# Fitting a minibinder to a Flavobacterium SRPBCC protein

A surface that mixes aromatic rings, charged side chains and exposed backbone poses a chemical problem: a partner must cover its greasy parts without burying polar groups unpaired. This site on an SRPBCC domain-containing protein from Flavobacterium, built largely from helices and loops, is such a surface. All structures and binding changes here come from computation, with nothing measured at the bench.

Target: MASTIRVSEIYPVPPAEVWQALTDVHCMKFWYFNLKEFRAEPGFTFEFYGGKDENMQYLHRCTVLEVIPNKLLTYSWLYVGFKGISEVSFELTATAQGTLLQLTHSGISSFEQENKDFDCSEFQAGWNYILRISLKQYLTA

Starting binder, 85 residues: MSELERKVARLAERFLDSGERNAKVYPIEVVDENGKEVRLDAIYGYNRKRGRLVARVKEPYGPHGIKIFSSSELQELIDEVRRER

Structure prediction before any mutation:
Amino acid sequence: MASTIRVSEIYPVPPAEVWQALTDVHCMKFWYFNLKEFRAEPGFTFEFYGGKDENMQYLHRCTVLEVIPNKLLTYSWLYVGFKGISEVSFELTATAQGTLLQLTHSGISSFEQENKDFDCSEFQAGWNYILRISLKQYLTA
Amino acid sequence: MSELERKVARLAERFLDSGERNAKVYPIEVVDENGKEVRLDAIYGYNRKRGRLVARVKEPYGPHGIKIFSSSELQELIDEVRRER
């Protein structure tokens, strides 16, 4: 079974506001990677650089797979020049406290690696920061 | 006022003068405590709920933030830079 990362967090805003943060490229500039363009449409492909420092940057390529407005966004996730492909899913559920976001990142084991940057623990730490600190700060600012 | 804060305030004035309503990213360079130049991104935009100017400084190649400037902090810095002129 492929390694799977799961992160969840509750935000004190409605699902539509979380959805806008996940899908509006101008919102993403504040909390996420710096995407040049994003459209929540199956088949849309986008790229961005990310990594630990300026000497260890990796080009990500993602393709939108599934969209259910205000509820589900799924896109594939690979590194250009490396084998393997994974899938990231953001699921939103309305709650009494606002919105529950459940992230699932599956297929991480498909990355053939001697490279520690693709270790499961690195993905877990990255998503924890992105969702529990960065996005939380953006949505509650 | 630190070097970072001064640059942030100057760019805030530039952003306001631009009339841009969408978020905008400006590269900046600052000198760290060791004298080394460091590249950062400064992001400006308007708080979606209240329409007030906000800024964030982060590393250019990832989602890691360095500092968030609230609308009140940012206005204070802008006022200080204006007084220096």
């Amino acid at each position: 079974m492929a390694s799977t990362i799961r992160v969840s967090e509750i935000y004190p805003v409605p699902p539509a506001e979380v959805w806008q943060a996940l899908t509006d490229v101008h919102c993403m500039k504040f909390w996420y990677f710096n995407l040049k363009e994003f459209r929540a449409e199956p088949g849309f492909t986008f790229e961005f650089y990310g990594g630990k420092d300026e000497n260890m940057q990796y080009l990500h390529r993602c393709t939108v797979l599934e969209v259910i407005p205000n509820k589900l966004l799924t896109y594939s996730w690979l590194y250009v020049g490396f084998k393997g492909i994974s899938e990231v899913s953001f699921e939103l559920t309305a709650t009494a406290q606002g919105t529950l976001l459940q992230l699932t990142h599956s297929g991480i084991s498909s990355f053939e690696q001697e490279n520690k940057d693709f270790d499961c623990s690195e993905f877990q730490a990255g998503w924890n920061y992105i969702l529990r600190i960065s996005l939380k700060q953006y949505l509650t600012a | 006022m630190s070097e970072l804060e001064r640059k942030v305030a100057r760019l805030a004035e530039r952003f306001l003068d631009s009339g841009e309503r969408n978020a905008k990213v400006y590269p900046i360079e600052v000198v760290d405590e060791n004298g080394k130049e460091v590249r950062l991104d400064a992001i400006y935009g308007y708080n979606r709920k209240r329409g007030r100017l906000v800024a964030r400084v982060k590393e250019p190649y990832g989602p890691h933030g360095i500092k968030i400037f609230s609308s009140s902090e940012l206005q204070e810095l802008i006022d200080e830079v204006r007084r220096e002129r």

Each design modifies the baseline, the best binder so far. Replaced residues belong to the binder, and their contact partners to the target.

## Design 1

Problem: Ala23 goes to Gly, Gly51 to Lys, Arg56 to Phe and Ile68 to Leu. Ala23 touches target His26 and Phe30, Gly51 has no lasting contact, and Ile68 meets Gln137. Strand residue Arg56 lies against Phe30 and hydrogen-bonds to its backbone, Tyr129 and Ser134. Would these replacements be predicted to mature affinity?

Solution: No, predicted affinity erodes sharply. Phe56 still meets target Phe30 but cannot make arginine's hydrogen bonds, a plausible cause. Gly23 only grazes the target, while Leu68 adds Ala141.

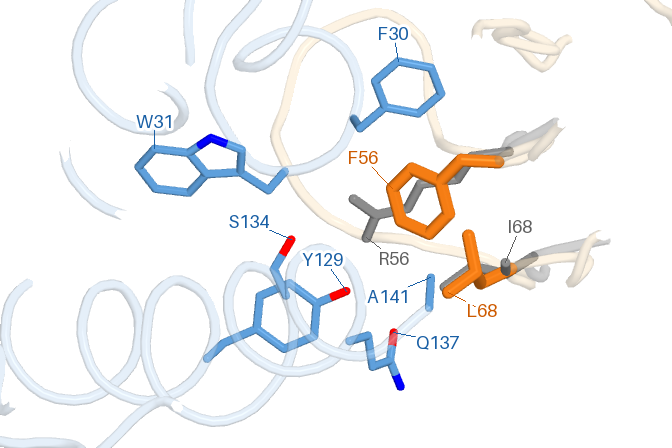
Arg56 to Phe and Ile68 to Leu near target Phe30, Ser134 and Gln137, with old side chains gray, new ones orange and target residues blue. Only one of the repeated predictions is pictured each time, with dashes for its possible hydrogen bonds; the text counts only contacts that most of the models share.

## Design 2

Problem: Lys58, grazing target Lys29 and Tyr32, goes to Leu. Loop residue Pro63, resting on Tyr32, Phe33 and Ile130, goes to Glu. Would this variant be expected to bind less well than the baseline?

Solution: Yes, less well. Glu63 hydrogen-bonds to target Gly51, but the binder shifts and its residues 22, 23 and 25 lose their contacts with His26 and Lys29. The new bonds may not repay that loss.

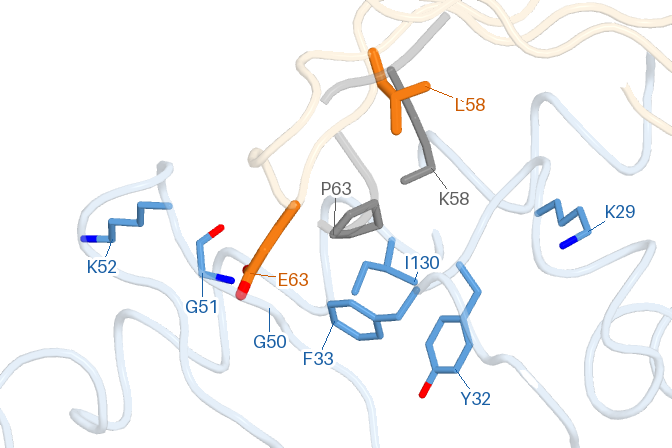
Pro63 to Glu and Lys58 to Leu near target Tyr32, Phe33 and Gly51.

## Design 3

Problem: Asn47, hydrogen-bonded to the backbone of target Ala141, goes to Asp. Pro63, against Tyr32, Phe33 and Ile130, goes to Ser. True or false: the modelled binder weakens.

Solution: True, it is predicted to weaken. Asp47 loses contact, Ser63 releases Phe33, and binder Arg56 loses its bond to Tyr129. A carboxylate cannot donate to backbone oxygens as an amide can, which may contribute.

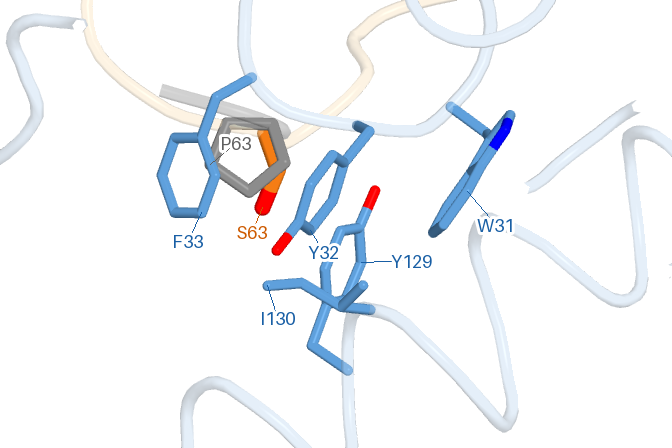
Pro63 to Ser near target Tyr32, Phe33 and Ile130.

## Design 4

Problem: Strand residue Val54, against target Phe30, goes to Ile. Loop residue His64, against Tyr129, goes to Lys. Is the predicted complex favored or disfavored?

Solution: Favored, and both replacements enter the baseline. Ile54 reaches target Tyr138 as well as Phe30, Lys64 keeps Tyr129, and binder Arg50 gains a salt bridge to Glu17. Isoleucine's extra carbon probably fills space between the aromatic rings, though it is not tested alone.

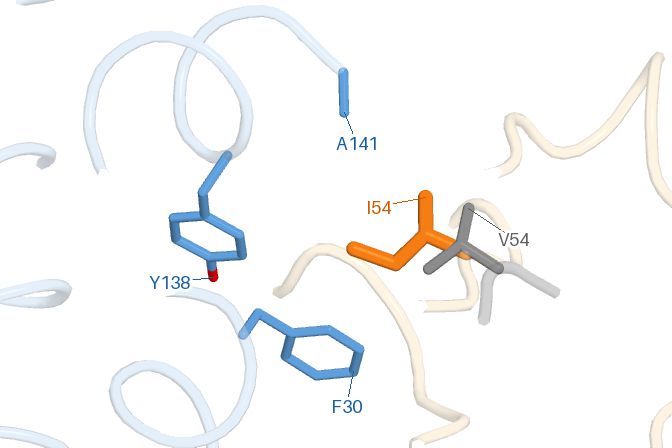
Val54 to Ile near target Phe30 and Tyr138.

## Design 5

Problem: Loop residue Arg48, touching target Gln20 and Cys27 and salt-bridged to Asp24, goes to Ala. Lys49, against Glu17, goes to Arg. True or false: the pair would favor predicted binding.

Solution: False; predicted binding is about unchanged, and the baseline stays. Arg49 keeps Glu17, while Ala48 only brushes the target. The salt bridge seems dispensable, perhaps because water competes for its charges.

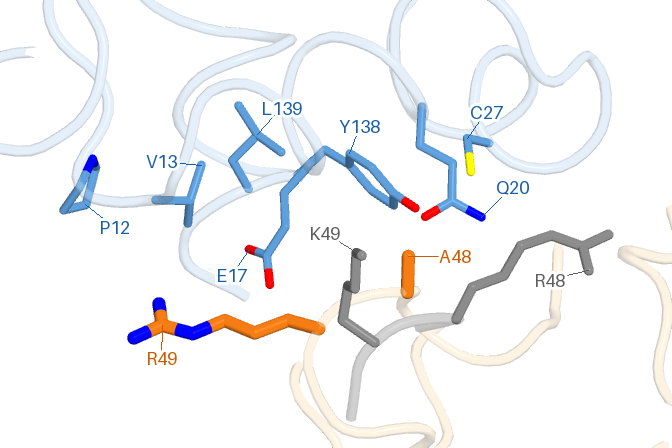
Arg48 to Ala and Lys49 to Arg near target Glu17, Gln20 and Cys27.

## Design 6

Problem: Tyr44 goes to Phe and Gly45 to Met. Both strand residues only skim target Phe30. Would this count as affinity maturation in the model?

Solution: Yes, predicted affinity matures, and both are carried forward. Phe44 has no lasting contact, but Met45 nestles among target His26, Cys27, Phe30 and Tyr138. Its flexible, nonpolar chain suits that patch and likely helps.

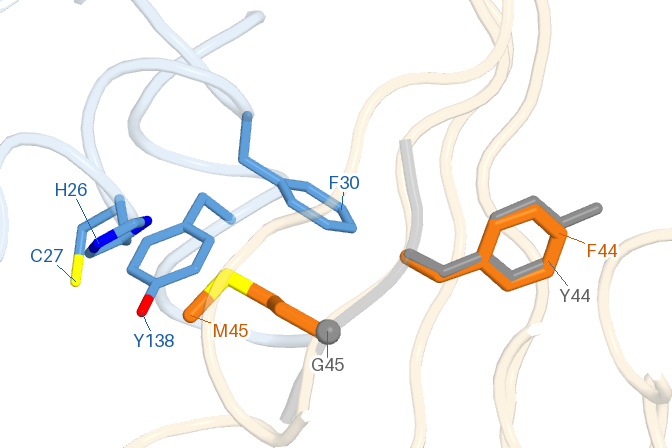
Gly45 to Met and Tyr44 to Phe near target His26, Cys27, Phe30 and Tyr138.

## Design 7

Problem: Asn47, now just brushing target Tyr138 and Ala141, goes to Lys. Loop residue Gly65, whose backbone hydrogen-bonds to Tyr129, goes to Pro. Would predicted binding fall below the baseline's?

Solution: Yes, far below. Lys47 gains hydrogen bonds to the Tyr138 and Ala141 backbone, but Pro65 loses the bond to Tyr129. Proline has no amide hydrogen and restricts the loop, making it the likelier culprit.

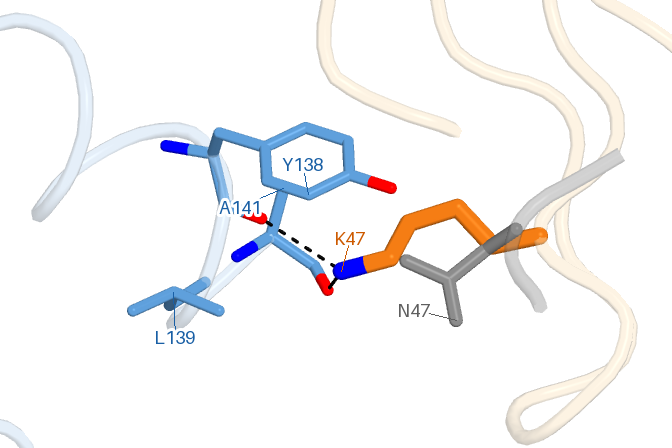
Asn47 to Lys near target Tyr138, Leu139 and Ala141.

## Design 8

Problem: Ala23 goes to Ser, Tyr61 to Leu, Pro63 to Glu and Lys64 to Gln. Ala23 touches target His26 and Lys29. Tyr61 hydrogen-bonds to Gly51 and Glu54 and meets Asp53 and Gln57. Pro63 covers Tyr32, Phe33 and Ile130, and Lys64 meets Tyr129. True or false: the binder is predicted to weaken.

Solution: True, and greatly. Leu61 retains only a nonbonded touch on target Glu54, Glu63 turns toward Gly51, and binder Arg56 loses Ser134. The lost hydrogen bonds may matter, but blame cannot be divided.

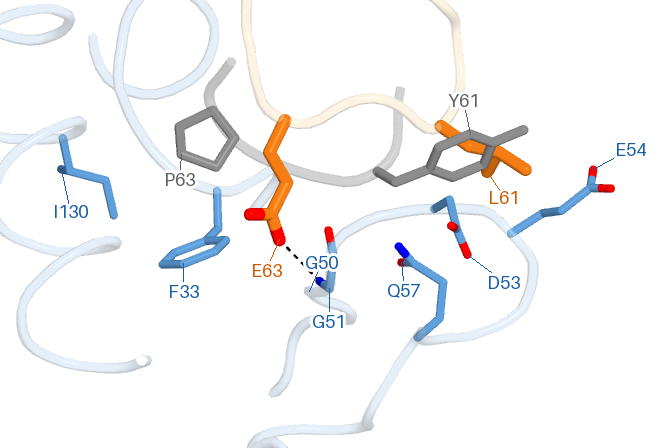
Pro63 to Glu and Tyr61 to Leu near target Phe33, Gly51 and Glu54.

## Design 9

Problem: Ala55, glancing off target Phe30, goes to Val. Ile66, a strand residue with no lasting contact, goes to Pro. Does the model favor or disfavor complex formation?

Solution: It strongly disfavors it, and no reliable arrangement emerges. Contacts do not explain this; proline may disrupt the binder's own sheet.

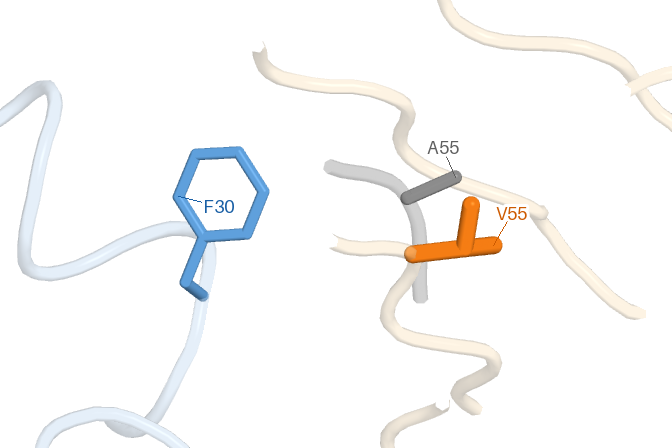
Ala55 to Val near target Phe30.

## Design 10

Problem: Ala23 goes to Lys, Val25 to Ile, Arg48 to Ala and Tyr61 to Glu. Ala23 meets target His26 and Lys29, Val25 grazes Lys29, Arg48 engages Gln20 and Asp24, and Tyr61 lies along Asp53, Glu54 and Gln57. True or false: these replacements would favor predicted binding.

Solution: False; they heavily disfavor it. Lys23 and Ile25 move onto target Phe30, Glu61 bonds to the Asn34 backbone, and binder Met45 leaves His26 and Cys27. A bulky residue 23, or a carboxylate facing the target's acidic loop, could be displacing the binder.

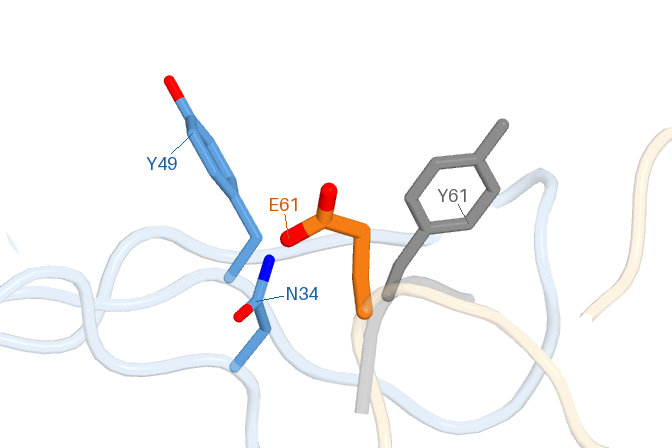
Tyr61 to Glu near target Asn34 and Tyr49, with the old binder laid onto the new pose.

## Design 11

Problem: Met45 goes to Gly, Asn47 to Lys, Arg48 to Pro and Lys49 to Ala. Met45 sits among target His26, Cys27, Phe30 and Tyr138. Asn47 brushes Tyr138 and Ala141, Arg48 engages Gln20 and Asp24, and Lys49 meets Glu17. Is affinity predicted to mature?

Solution: Yes, and all four enter the baseline. Lys47 hydrogen-bonds to the backbone of target Tyr138, Leu139 and Ala141, where a helix ends and its free carbonyls suit a positive charge. Pro48 rests on Gln20 and Cys27 and may steady its loop. Together these seem to outweigh the contacts that Gly45 and Ala49 give up. Lys47 also appears in design 7, deepening suspicion of Pro65 there.

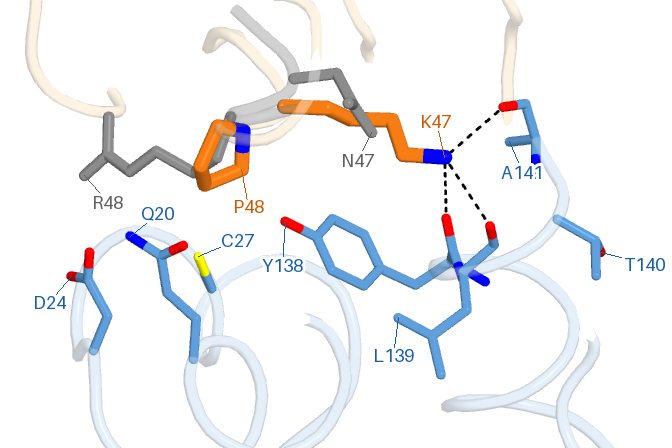
Arg48 to Pro and Asn47 to Lys near target Gln20, Cys27, Tyr138 and Ala141.

## Design 12

Problem: Arg56, hydrogen-bonded to target Ser134 and the Phe30 backbone, goes to Pro. Lys58, skimming Lys29, goes to Ala. Would this variant be expected to bind less well?

Solution: Yes, far less well, and the model cannot place it with confidence. Proline removes arginine's donors and probably distorts the strand.

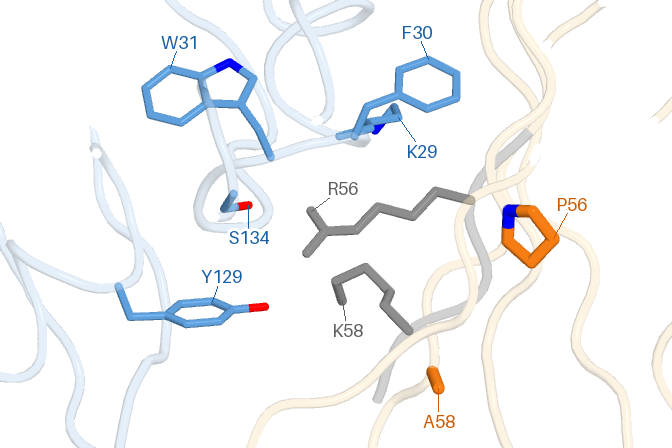
Arg56 to Pro and Lys58 to Ala, laid onto the earlier pose, near target Lys29, Phe30 and Ser134.

## Design 13

Problem: Ala23 goes to Gln, Arg56 to Tyr, Lys64 to Arg and Ile68 to Pro. Ala23 touches target His26, Lys29 and Phe30, Arg56 bonds to Phe30 and Ser134, Lys64 grazes Tyr129, and Ile68 covers Gln137, Tyr138 and Ala141. True or false: predicted binding weakens.

Solution: True, by a wide margin. Tyr56 touches Phe30 without hydrogen bonding, and Pro68 keeps only Gln137. Gln23 bonds to the His26 backbone, but that apparently cannot compensate.

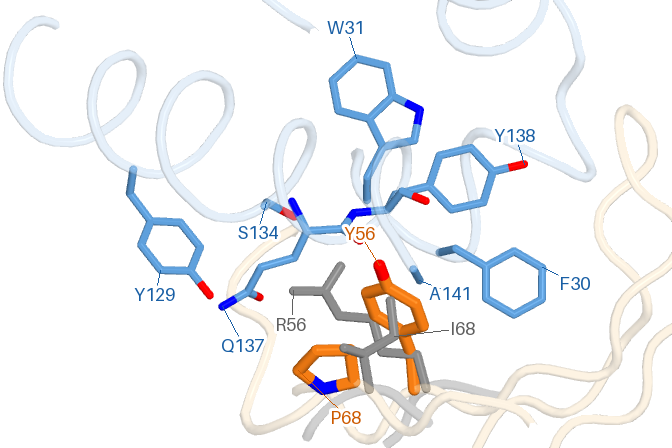
Arg56 to Tyr and Ile68 to Pro near target Phe30, Ser134, Gln137 and Tyr138.

## Design 14

Problem: Asn22 goes to Asp, Ala23 to Arg, Gly45 to Asn and Arg56 to Lys. The first two touch target His26, Gly45 skims Phe30, and Arg56 links Phe30 with Ser134. Is the computed complex favored or disfavored?

Solution: Strongly disfavored, with no dependable placement. Lysine keeps the charge but may not span arginine's partners, and Arg23 may crowd the helix. Neither idea is tested separately.

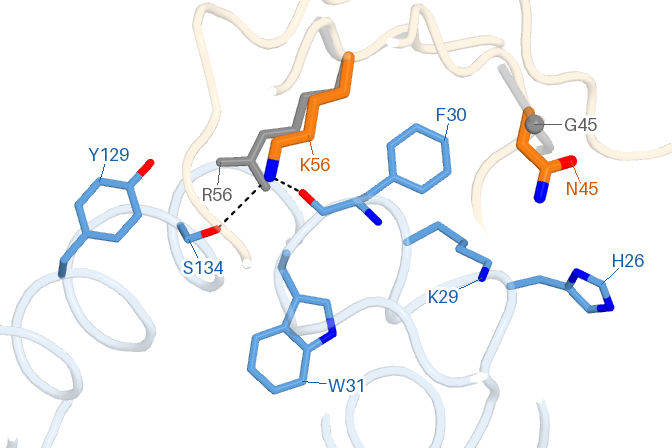
Arg56 to Lys and Gly45 to Asn near target His26, Phe30 and Ser134.

## Design 15

Problem: Phe44, brushing target Phe30, goes to Leu. Pro63, against Tyr32, Phe33 and Ile130, goes to Gly. True or false: the pair would favor predicted binding.

Solution: False; predicted binding hardly moves, and the baseline stays. Leu44 still brushes Phe30. Gly63 loses contact, while binder Arg56 and Tyr61 gain hydrogen bonds. Proline's contacts thus seem expendable, and their loss alone is a poor explanation for earlier setbacks.

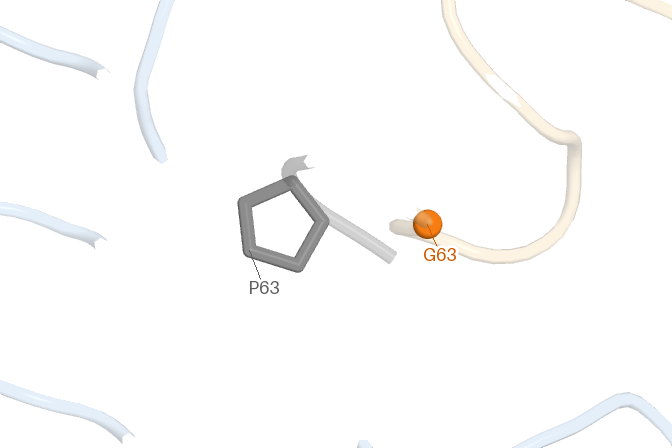
Pro63 to Gly, with the old binder laid onto the new pose and no target residue close enough to draw.

## Design 16

Problem: Phe44 goes to Asn, Lys47 to Ala, Pro63 to Ile and Lys64 to Arg. Lys47 bonds to the target's helix end, Pro63 covers Tyr32, Phe33 and Ile130, and Phe44 and Lys64 graze Phe30 and Tyr129, respectively. Would the model call this affinity maturation?

Solution: No, predicted affinity erodes severely, leaving no trustworthy complex. Losing lysine's hydrogen bonds is one possible cause; a polar residue 44 might also unsettle the fold.

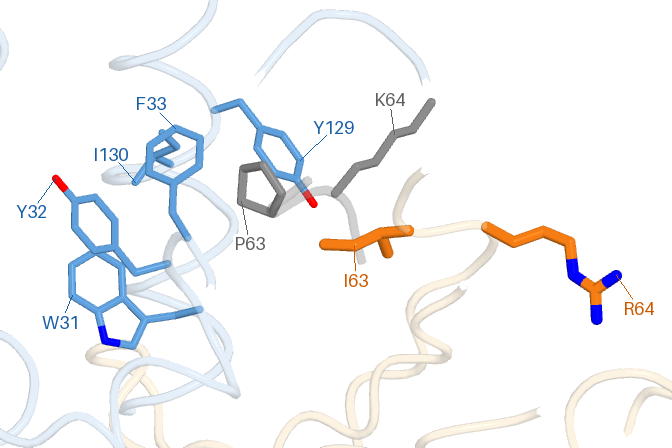
Pro63 to Ile and Lys64 to Arg, laid onto the earlier pose, near target Tyr32, Phe33 and Tyr129.

## Design 17

Problem: Lys47, bonded to the backbone of target Tyr138, Leu139 and Ala141, goes to Gly. Loop residue Ser70, just reaching Ala141, goes to Ile. Would predicted binding be poorer than the baseline's?

Solution: Yes, much poorer, and the docking is uncertain. Glycine has no side chain to cap the helix, which probably matters, although Ile70 may contribute.

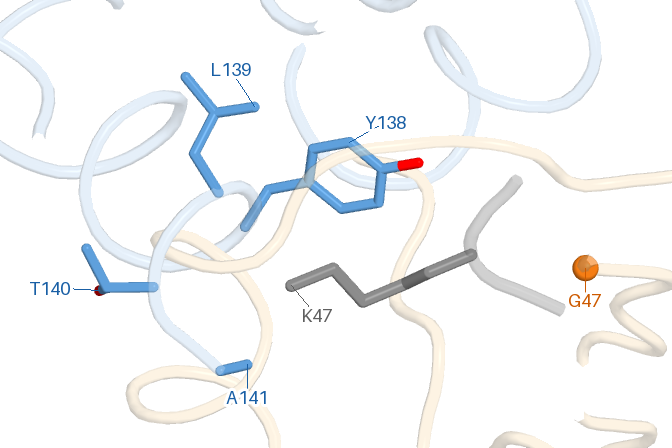
Lys47 to Gly, laid onto the earlier pose, near target Tyr138, Leu139 and Ala141.

## What this target wants

Design 11 is the best overall, with a confidently modelled interface and far better predicted binding than the start. It carries Tyr44 to Phe, Asn47 to Lys, Arg48 to Pro, Lys49 to Ala, Val54 to Ile and His64 to Lys.

Final binder: MSELERKVARLAERFLDSGERNAKVYPIEVVDENGKEVRLDAIFGYKPARGRLIARVKEPYGPKGIKIFSSSELQELIDEVRRER

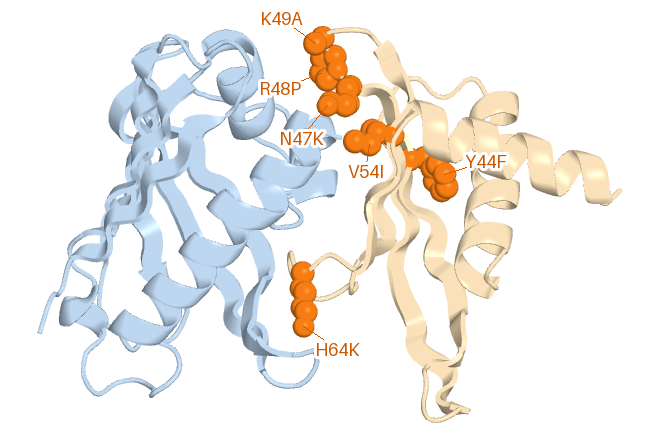
The final complex, with the target pale blue, the binder pale orange and side chains that differ from the start as orange spheres.

Because replacements come in groups, each preference is an inference. The predictions favor nonpolar binder side chains, Ile43, Ile54 and Ile68, over the patch formed by target Phe30 and Tyr138. Around it they favor well-placed hydrogen bonds: binder Arg56 to Ser134 and the Phe30 backbone, Lys47 to the helix end at Tyr138 through Ala141, and the Gly65 backbone to Tyr129. At the edges, they favor keeping the binder's small Ala23 against target His26 and its Tyr61 beside Glu54 and Gln57.

The salt bridge from binder position 48 appears optional, and position 63 tolerates glycine. The predictions argue against replacing Arg56 or Ala23, shortening Lys47, placing acidic residues at 47, 61 or 63, and putting proline at 56, 65, 66 or 68.